The target is thiamine diphosphokinase from Acetatifactor, possibly a single domain of it.

Target sequence: MLAAIREGINVGYSDFYLYCGTGGRIDHTIANLQALSFLSENGKQGFLVDNESIITAITNRKITFDSIQSGYVSVFSYSSKAEGVCLQGLKYELDKAVLTNTFPIGVSNEFIGKESSISVDNGILLIVFPRK

Starting minibinder sequence: MIFVERDDNHVRVKFIPFVKDIDFIEVLDEIARELGLSESEILALMYSEKRNKVRLVFGDDGDEIRVEMDAEYFEILFKKAAEKLEKRLKKKKQ

Predicted structure:
């Protein structure tokens, strides 16, 4: 998988959708999170598509969700520190907050039927949201 | 189905419901059957707006098979596969 991702970057692919074939393997999940981070740091966008959830990573970037999106959304810092974190249009908003990868304060936020966004000025965020 | 629009530092996620009760991954499996790859599983899909290309990566017992096509052709395949699955689901409910 990593070799395919690196080749995809080299030939000019920008959007990557990774499908998990082993559904319950924790070590595969951790490796896939690293792959999402790798893509994000290379200016690409990756999505890990699971049965119930989608995970994506952003680095120094803003991601916006359509108002049709619903359900829970969780935001984690993947970097040791994530600075300038903004959550807008969600149930619980943040304005230029600092997250760390040792204290998960962004778990179980909610889409509320508005256009919403998640951004970070300096750092890497993992975002978990429903597939449906 | 998830689509993204993006510029340098902004990604916009759009969820486009295409057909009720049809799983996007099941549509990809149907495409695999049409491509003669029914014994393989989809591992990844890659998209390039600039190149107007889609790449599918399939796995078969440690081997990887990579299939690249124009994005418009993928859209045609996707729609056809989704229609076949929709018809199958209607027959099962009857």
């Amino acid at each position: 998988m990593l070799a395919a991702i690196r080749e995809g970057i080299n030939v000019g692919y920008s959007d990557f959708y990774l499908y998990c074939g082993t559904g319950g393997r924790i070590d595969h999940t951790i490796a896939n999170l690293q792959a999402l981070s790798f893509l994000s740091e290379n200016g690409k966008q990756g999505f890990l598509v699971d049965n119930e959830s989608i995970i994506t990573a952003i680095t120094n970037r803003k991601i916006t969700f359509d108002s049709i999106q619903s359900g829970y959304v969780s935001v984690f810092s993947y970097s040791s520190k994530a600075e300038g974190v903004c959550l807008q249009g969600l149930k619980y908003e943040l304005d230029k907050a600092v997250l760390t990868n040792t204290f998960p304060i962004g778990v179980s936020n909610e889409f509320i039927g508005k256009e919403s966004s998640i951004s970070v000025d300096n750092g890497i965020l993992l975002i978990v949201f429903p597939r449906k | 189905m998830i689509f993204v629009e993006r510029d340098d530092n902004h990604v916009r996620v759009k969820f486009i419901p295409f057909v009720k009760d049809i799983d996007f991954i099941e549509v990809l499996d149907e495409i695999a059957r049409e491509l003669g790859l029914s014994e393989s599983e989809i591992l990844a899909l890659m998209y390039s707006e600039k190149r107007n290309k889609v790449r599918l990566v399939f796995g078969d017992d440690g081997d990887e098979i990579r299939v690249e096509m124009d994005a418009e052709y993928f859209e045609i395949l996707f729609k056809k596969a989704a229609e076949k699955l929709e018809k199958r689901l209607k027959k099962k409910k009857q």

All structures and outcomes here are computed rather than measured, and each effect comes from comparing predicted interfaces.

The first mutant is F24W/L43K. Binder Phe24, in helix 1, rests on target Tyr19, while Leu43, in strand 3, packs against target Met1 and pairs its backbone with Tyr19. The mutant comes out level with the starting design in the prediction and is not kept. Lys43 preserves the leucine's contacts, and Trp24 reaches further, to target Val49 and Arg131, though binder Glu64 loses its hydrogen bond to Met1. Backbone pairing needs no particular side chain, which may explain why lysine is tolerated.

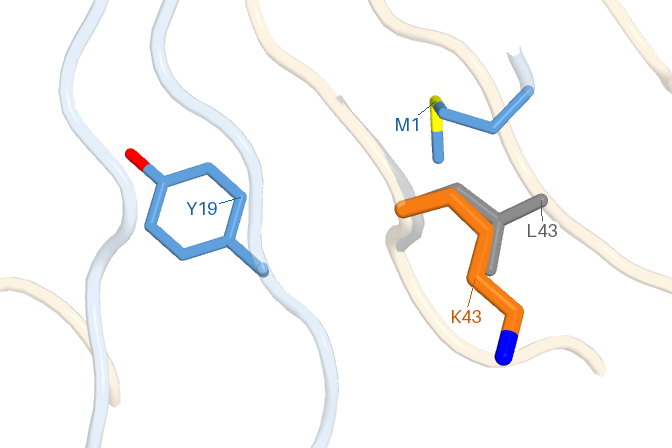
L43K beside target Met1 and Tyr19, with the old side chain in gray, the new one in orange and target residues in blue. Here and below, any dashes link polar atoms that lie close in one sampled model; a bond that most other predictions lack is treated as absent in the text.

Y47V changes a strand 3 tyrosine that lies against target Asp15 and forms backbone hydrogen bonds with Ser14 and Asp15. The prediction shows no real difference, so Tyr47 stays. Valine gives up the packing but keeps the backbone bonds, suggesting that the main chain does the work here.

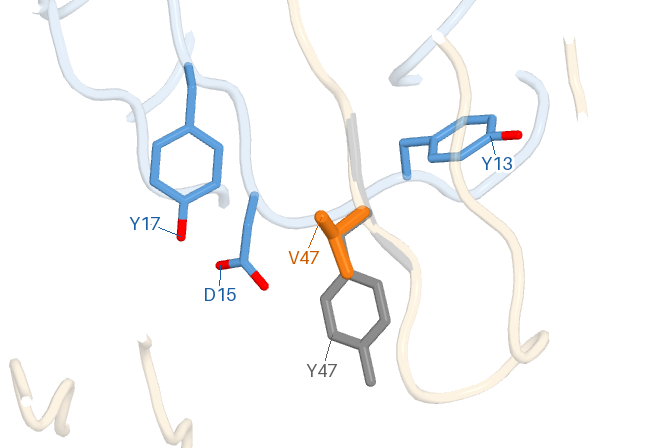
Y47V with target Tyr13, Asp15 and Tyr17.

In strand 2, R12I replaces an arginine that forms a salt bridge with target Glu115. This mutant also ties with the running best and is set aside. Ile12 only grazes target Thr64, so the salt bridge appears dispensable.

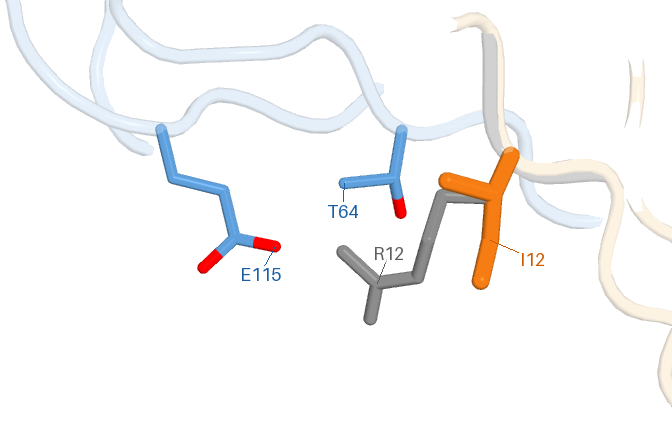
R12I with target Thr64 and Glu115.

P17E alters a loop proline with no lasting contact to the target. The predicted outcome is essentially unchanged, and the proline remains. Glu17 finds no partner either, which probably accounts for the indifference.

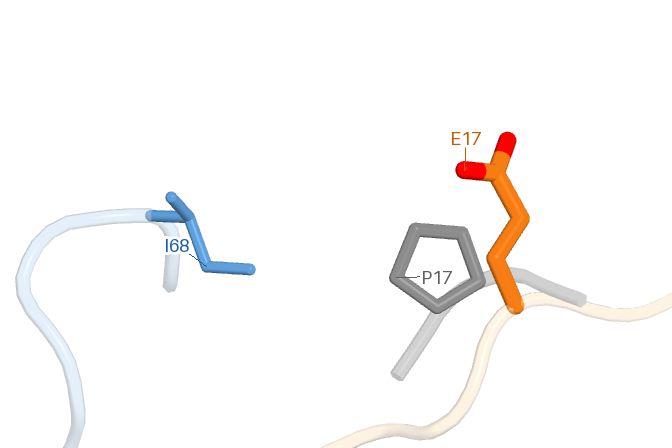
P17E with target Ile68.

R51S/R66N removes two binder arginines. Arg51, in a loop, hydrogen bonds to the backbone of target Val11 and sits on Gly12; Arg66, in strand 5, packs on target Ala4 and forms a salt bridge with Glu7. The pair comes out even and is not adopted. Ser51 is out of steady contact and Asn66 just brushes Ala4, while binder Glu49 gains a backbone hydrogen bond to target Ser14. Neither arginine seems essential.

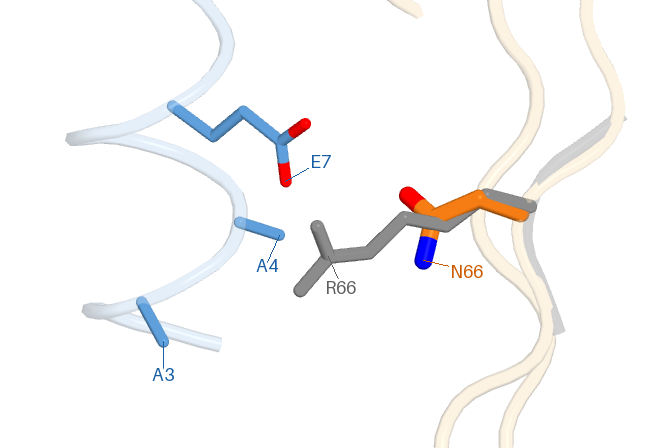
R66N with target Ala3, Ala4 and Glu7.

E64R/E68K reverses two charges in strand 5. Binder Glu64 hydrogen bonds to the backbone of target Met1, and Glu68 both packs against and hydrogen bonds to target Tyr13. In the prediction this mutant comes out behind, and it is dropped. Arg64 only skims Met1 and Ala4, and Lys68 hardly reaches Tyr13. Basic side chains cannot accept hydrogen bonds as carboxylates do, and they may repel the binder's nearby Arg55 and Arg66. Either mutation could be responsible, although F24W/L43K loses the Met1 bond without a net cost.

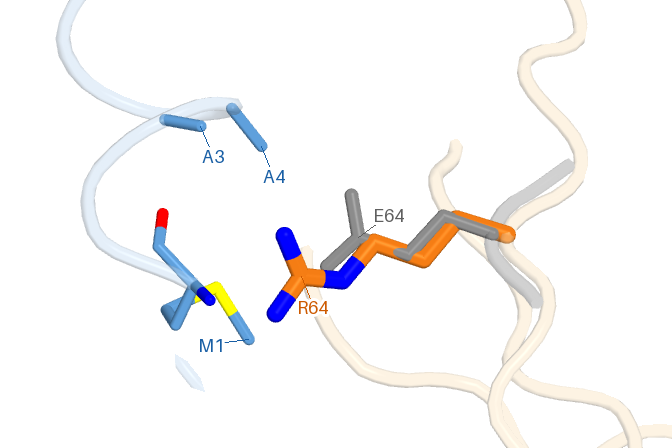
E64R with target Met1, Ala3 and Ala4.

M46I changes the strand 3 methionine that packs among target Ala4, Tyr13 and Phe16. It falls far behind the running best in the prediction, and Met46 is retained. Ile46 still meets both aromatic rings but misses Ala4, and binder Ile42 and Ala44 lose their packing on target Tyr19 and Met1. The site probably needs methionine's long, flexible chain, and a shorter one that branches near the backbone may unseat the strand.

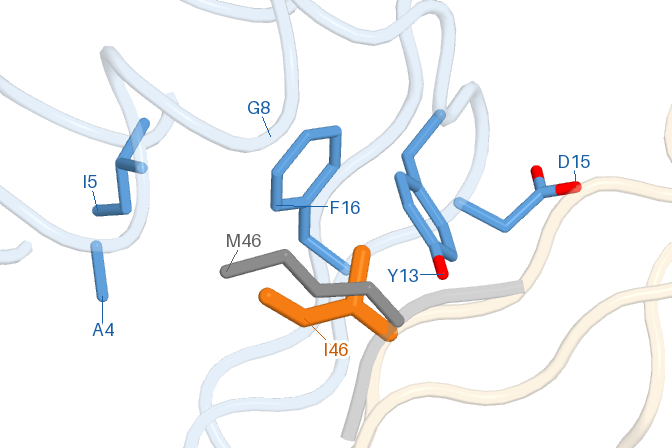
M46I with target Ala4, Ile5, Gly8, Tyr13, Asp15 and Phe16.

V13P/M46V combines another substitution of that methionine with one in strand 2, where binder Val13 packs on target Phe47, Ile63 and Phe65 and pairs its backbone with Thr64. This too comes out far behind and is discarded. Pro13, which has no amide hydrogen, loses the Thr64 pairing along with the Phe65 contact. Val46 misses Ala4 just as isoleucine does. Since the change at position 46 might be enough on its own, the proline's share of the loss is unknown.

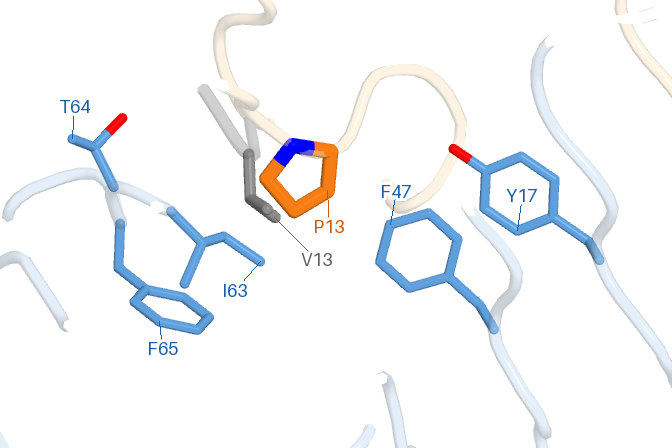
V13P with target Tyr17, Phe47, Ile63, Thr64 and Phe65.

E41D shortens a strand 3 glutamate that only just reaches target Gly21. The prediction puts it on a par with the running best, still the starting design. Asp41 makes no stable contact, but there was apparently little to lose.

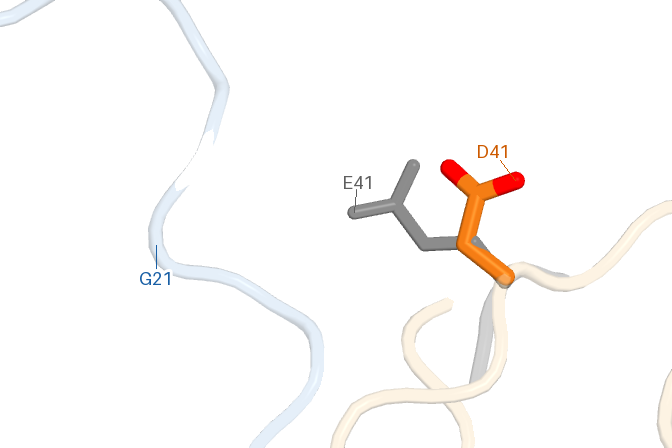
E41D with target Gly21.

R6W replaces an arginine in strand 1. Binder Arg6 hydrogen bonds to the backbone of target Ser14 and Gly43 and forms a salt bridge with Asp15, while lying close to the like charge of Arg61. The mutant comes out ahead in the prediction and becomes the running best. Trp6 packs against target Ser14, Lys44, Gln45 and Arg61 and hydrogen bonds to Asp15. The indole likely helps by covering more surface and removing the repulsion while still offering Asp15 a donor. Nearby, binder Asn9 trades its backbone pairing with target Lys62 for hydrogen bonds to Asn60 and Arg61.

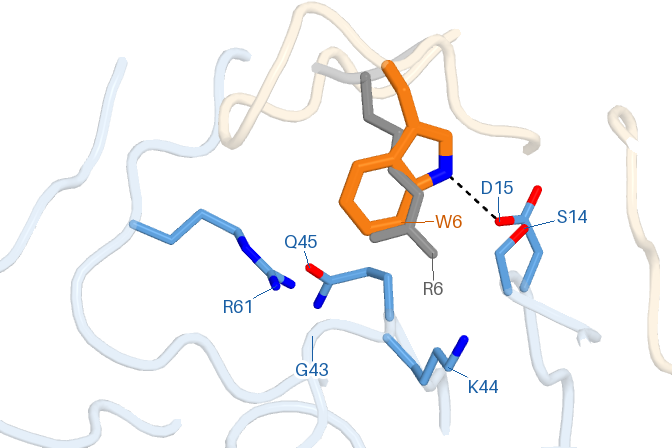
R6W with target Ser14, Asp15, Gly43, Lys44, Gln45 and Arg61.

F3L/N9E is made on this Trp6 design. Binder Phe3, in strand 1, lightly touches target Tyr17, and the loop residue Asn9 packs on Arg61 besides making the bonds just described. The prediction places the mutant behind, so neither mutation is carried forward. Leu3 has no steady contact. Glu9 pairs its backbone with target Lys62 but loses the bonds to Asn60 and Arg61, and Trp6 also slips off Arg61. Disruption around that arginine is a plausible cause, though a contribution from F3L cannot be excluded.

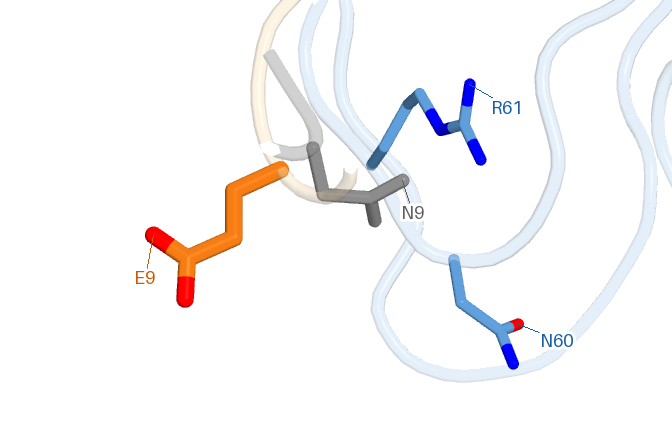
N9E with target Asn60 and Arg61.

F24E/I25V changes neighbours in helix 1. In the running best both binder residues pack on target Tyr19, and Ile25 also touches Arg131. This pair comes out ahead in the prediction and joins R6W in the new running best. Val25 holds on to Tyr19, whereas Glu24 has only glancing contact with Tyr19, Val49 and Arg131. An acid near Arg131 may be favorable, but the contacts do not really explain the gain, and neither mutation is tested alone.

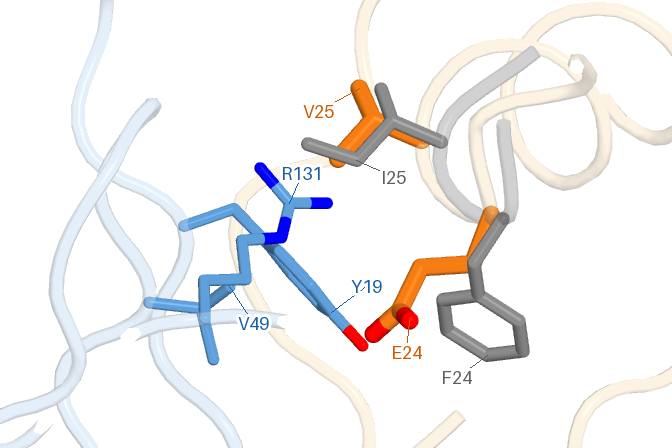
F24E/I25V with target Tyr19, Val49 and Arg131.

R66Y returns to the strand 5 arginine that contacts target Ala4 and Glu7. The result is a draw with the running best, and Arg66 stays. Tyr66 keeps the packing on Ala4 without the salt bridge. Together with R51S/R66N, this suggests that pairing with Glu7 adds little to predicted binding.

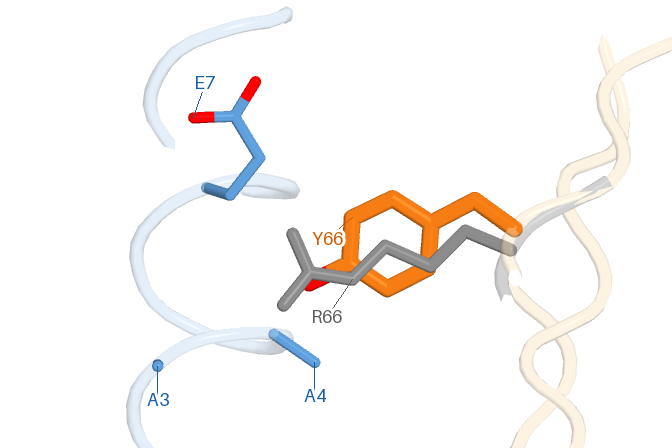
R66Y with target Ala3, Ala4 and Glu7.

G59R puts a long, charged side chain in strand 4, where the glycine makes no regular contact with the target. It comes out neither ahead nor behind and is not taken up. Arg59 is also clear of the target, so the position probably lies outside the interface.

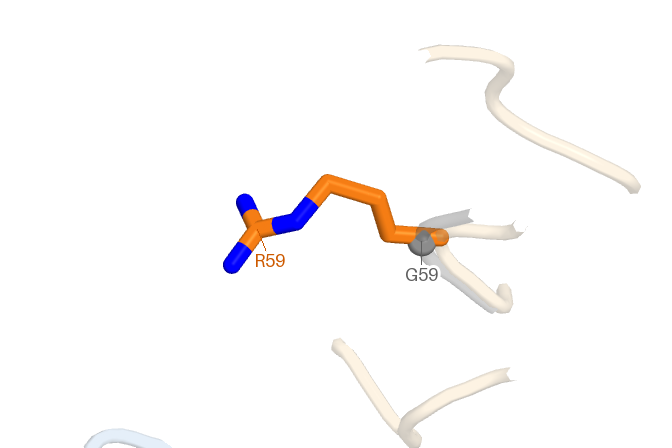
G59R, with no target residue close enough to be drawn.

E24D/S48D introduces two aspartates. Binder Glu24 lies loosely by target Tyr19, Val49 and Arg131, and Ser48, in strand 3, packs on target Tyr13 and hydrogen bonds to the backbone of Gly12. The mutant ends up behind in the prediction and is left out. Asp24 forms a salt bridge with Arg131. Asp48 keeps the Tyr13 contact but loses the Gly12 bond, and binder Arg51 and Lys53 lose their packing on the same target loop. Aspartate cannot donate to a backbone carbonyl as serine can, which makes S48D the likelier cause, though it is not isolated.

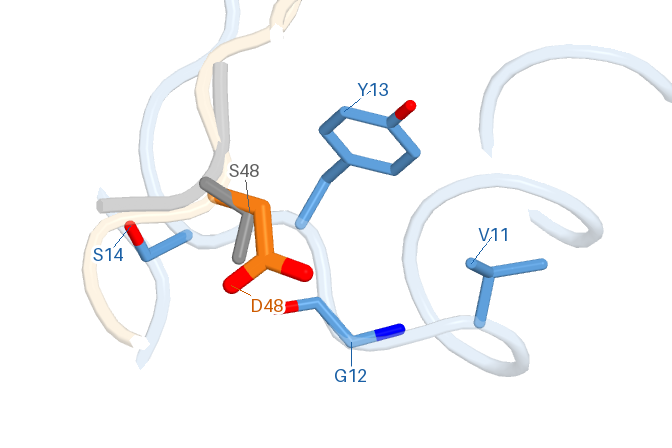
S48D with target Val11, Gly12, Tyr13 and Ser14.

R12T/F15W lies in strand 2. Here binder Arg12 packs on target Thr64 and forms salt bridges with Asp66 and Glu115, while Phe15 rests on target Lys132. The prediction leaves the mutant level, and the running best is unchanged. Thr12 retains only the Thr64 contact. Trp15 spreads over target Ile54, Ile68, Arg131 and Lys132 and hydrogen bonds to Gln69. Gains and losses may cancel, or neither may matter much.

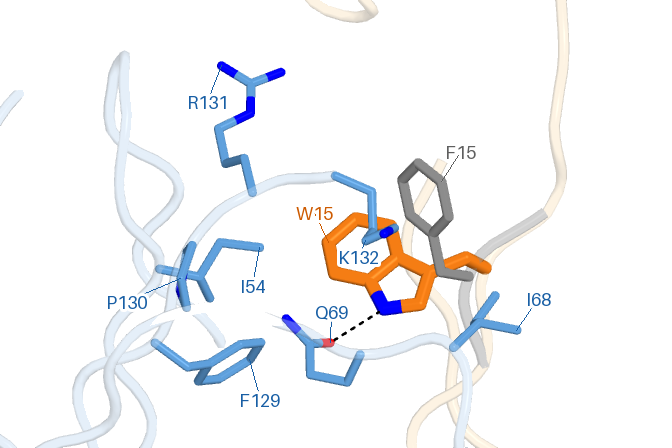
F15W with target Ile54, Ile68, Gln69, Phe129, Pro130, Arg131 and Lys132.

A44P changes a strand 3 alanine that packs on target Met1, between binder residues whose backbones pair with target Tyr19 and Tyr17. It comes out far behind in the prediction and is not kept. Pro44 makes only faint contact with target Ala4, Ile5, Tyr17 and Leu18, and binder Ile42 comes off Tyr19. Proline's rigid ring and missing amide hydrogen probably distort the strand where it docks.

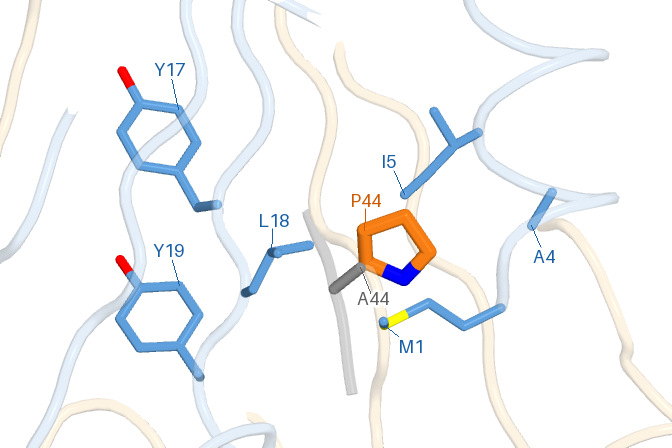
A44P with target Met1, Ala4, Ile5, Tyr17, Leu18 and Tyr19.

The best design overall is R6W/F24E/I25V, which comes out far ahead of the start and has a confidently predicted interface.

Final sequence: MIFVEWDDNHVRVKFIPFVKDIDEVEVLDEIARELGLSESEILALMYSEKRNKVRLVFGDDGDEIRVEMDAEYFEILFKKAAEKLEKRLKKKKQ

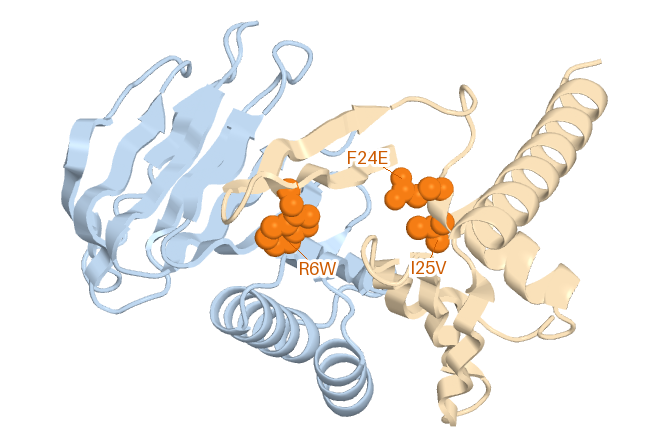
The final complex, with the target in pale blue, the binder in pale orange and side chains that differ from the start as orange spheres.

The predictions favor a binder that pairs with two of this target's strands: binder residues 43 to 47 run along target Ser14 to Tyr19, and binder Val11 and Val13 pair with target Lys62 and Thr64. Hydrophobic side chains accompany this pairing, with binder Ile2, Val4 and Val13 on target Phe47, and binder Val25, Leu28 and Ile42 on target Tyr19. The clearest side-chain preferences are a long, flexible methionine at binder position 46, a small alanine at 44, and tryptophan rather than arginine at 6, beside target Asp15 and Arg61. Evidence from double mutants also favors Glu24 with Val25, and supports keeping the hydrogen-bonding Asn9, Ser48, Glu64 and Glu68.

Binder positions 12, 17, 41, 47, 59 and 66 tolerate the substitutions tried, and the salt bridges from 12 and 66 appear optional. The things to avoid, as modelled, are proline in the pairing strands, short branched side chains at 46, and reversing the charges at 64 and 68 together. Acids at 9 and 48 are also suspect, since each loses hydrogen bonds to the target in a mutant that comes out behind.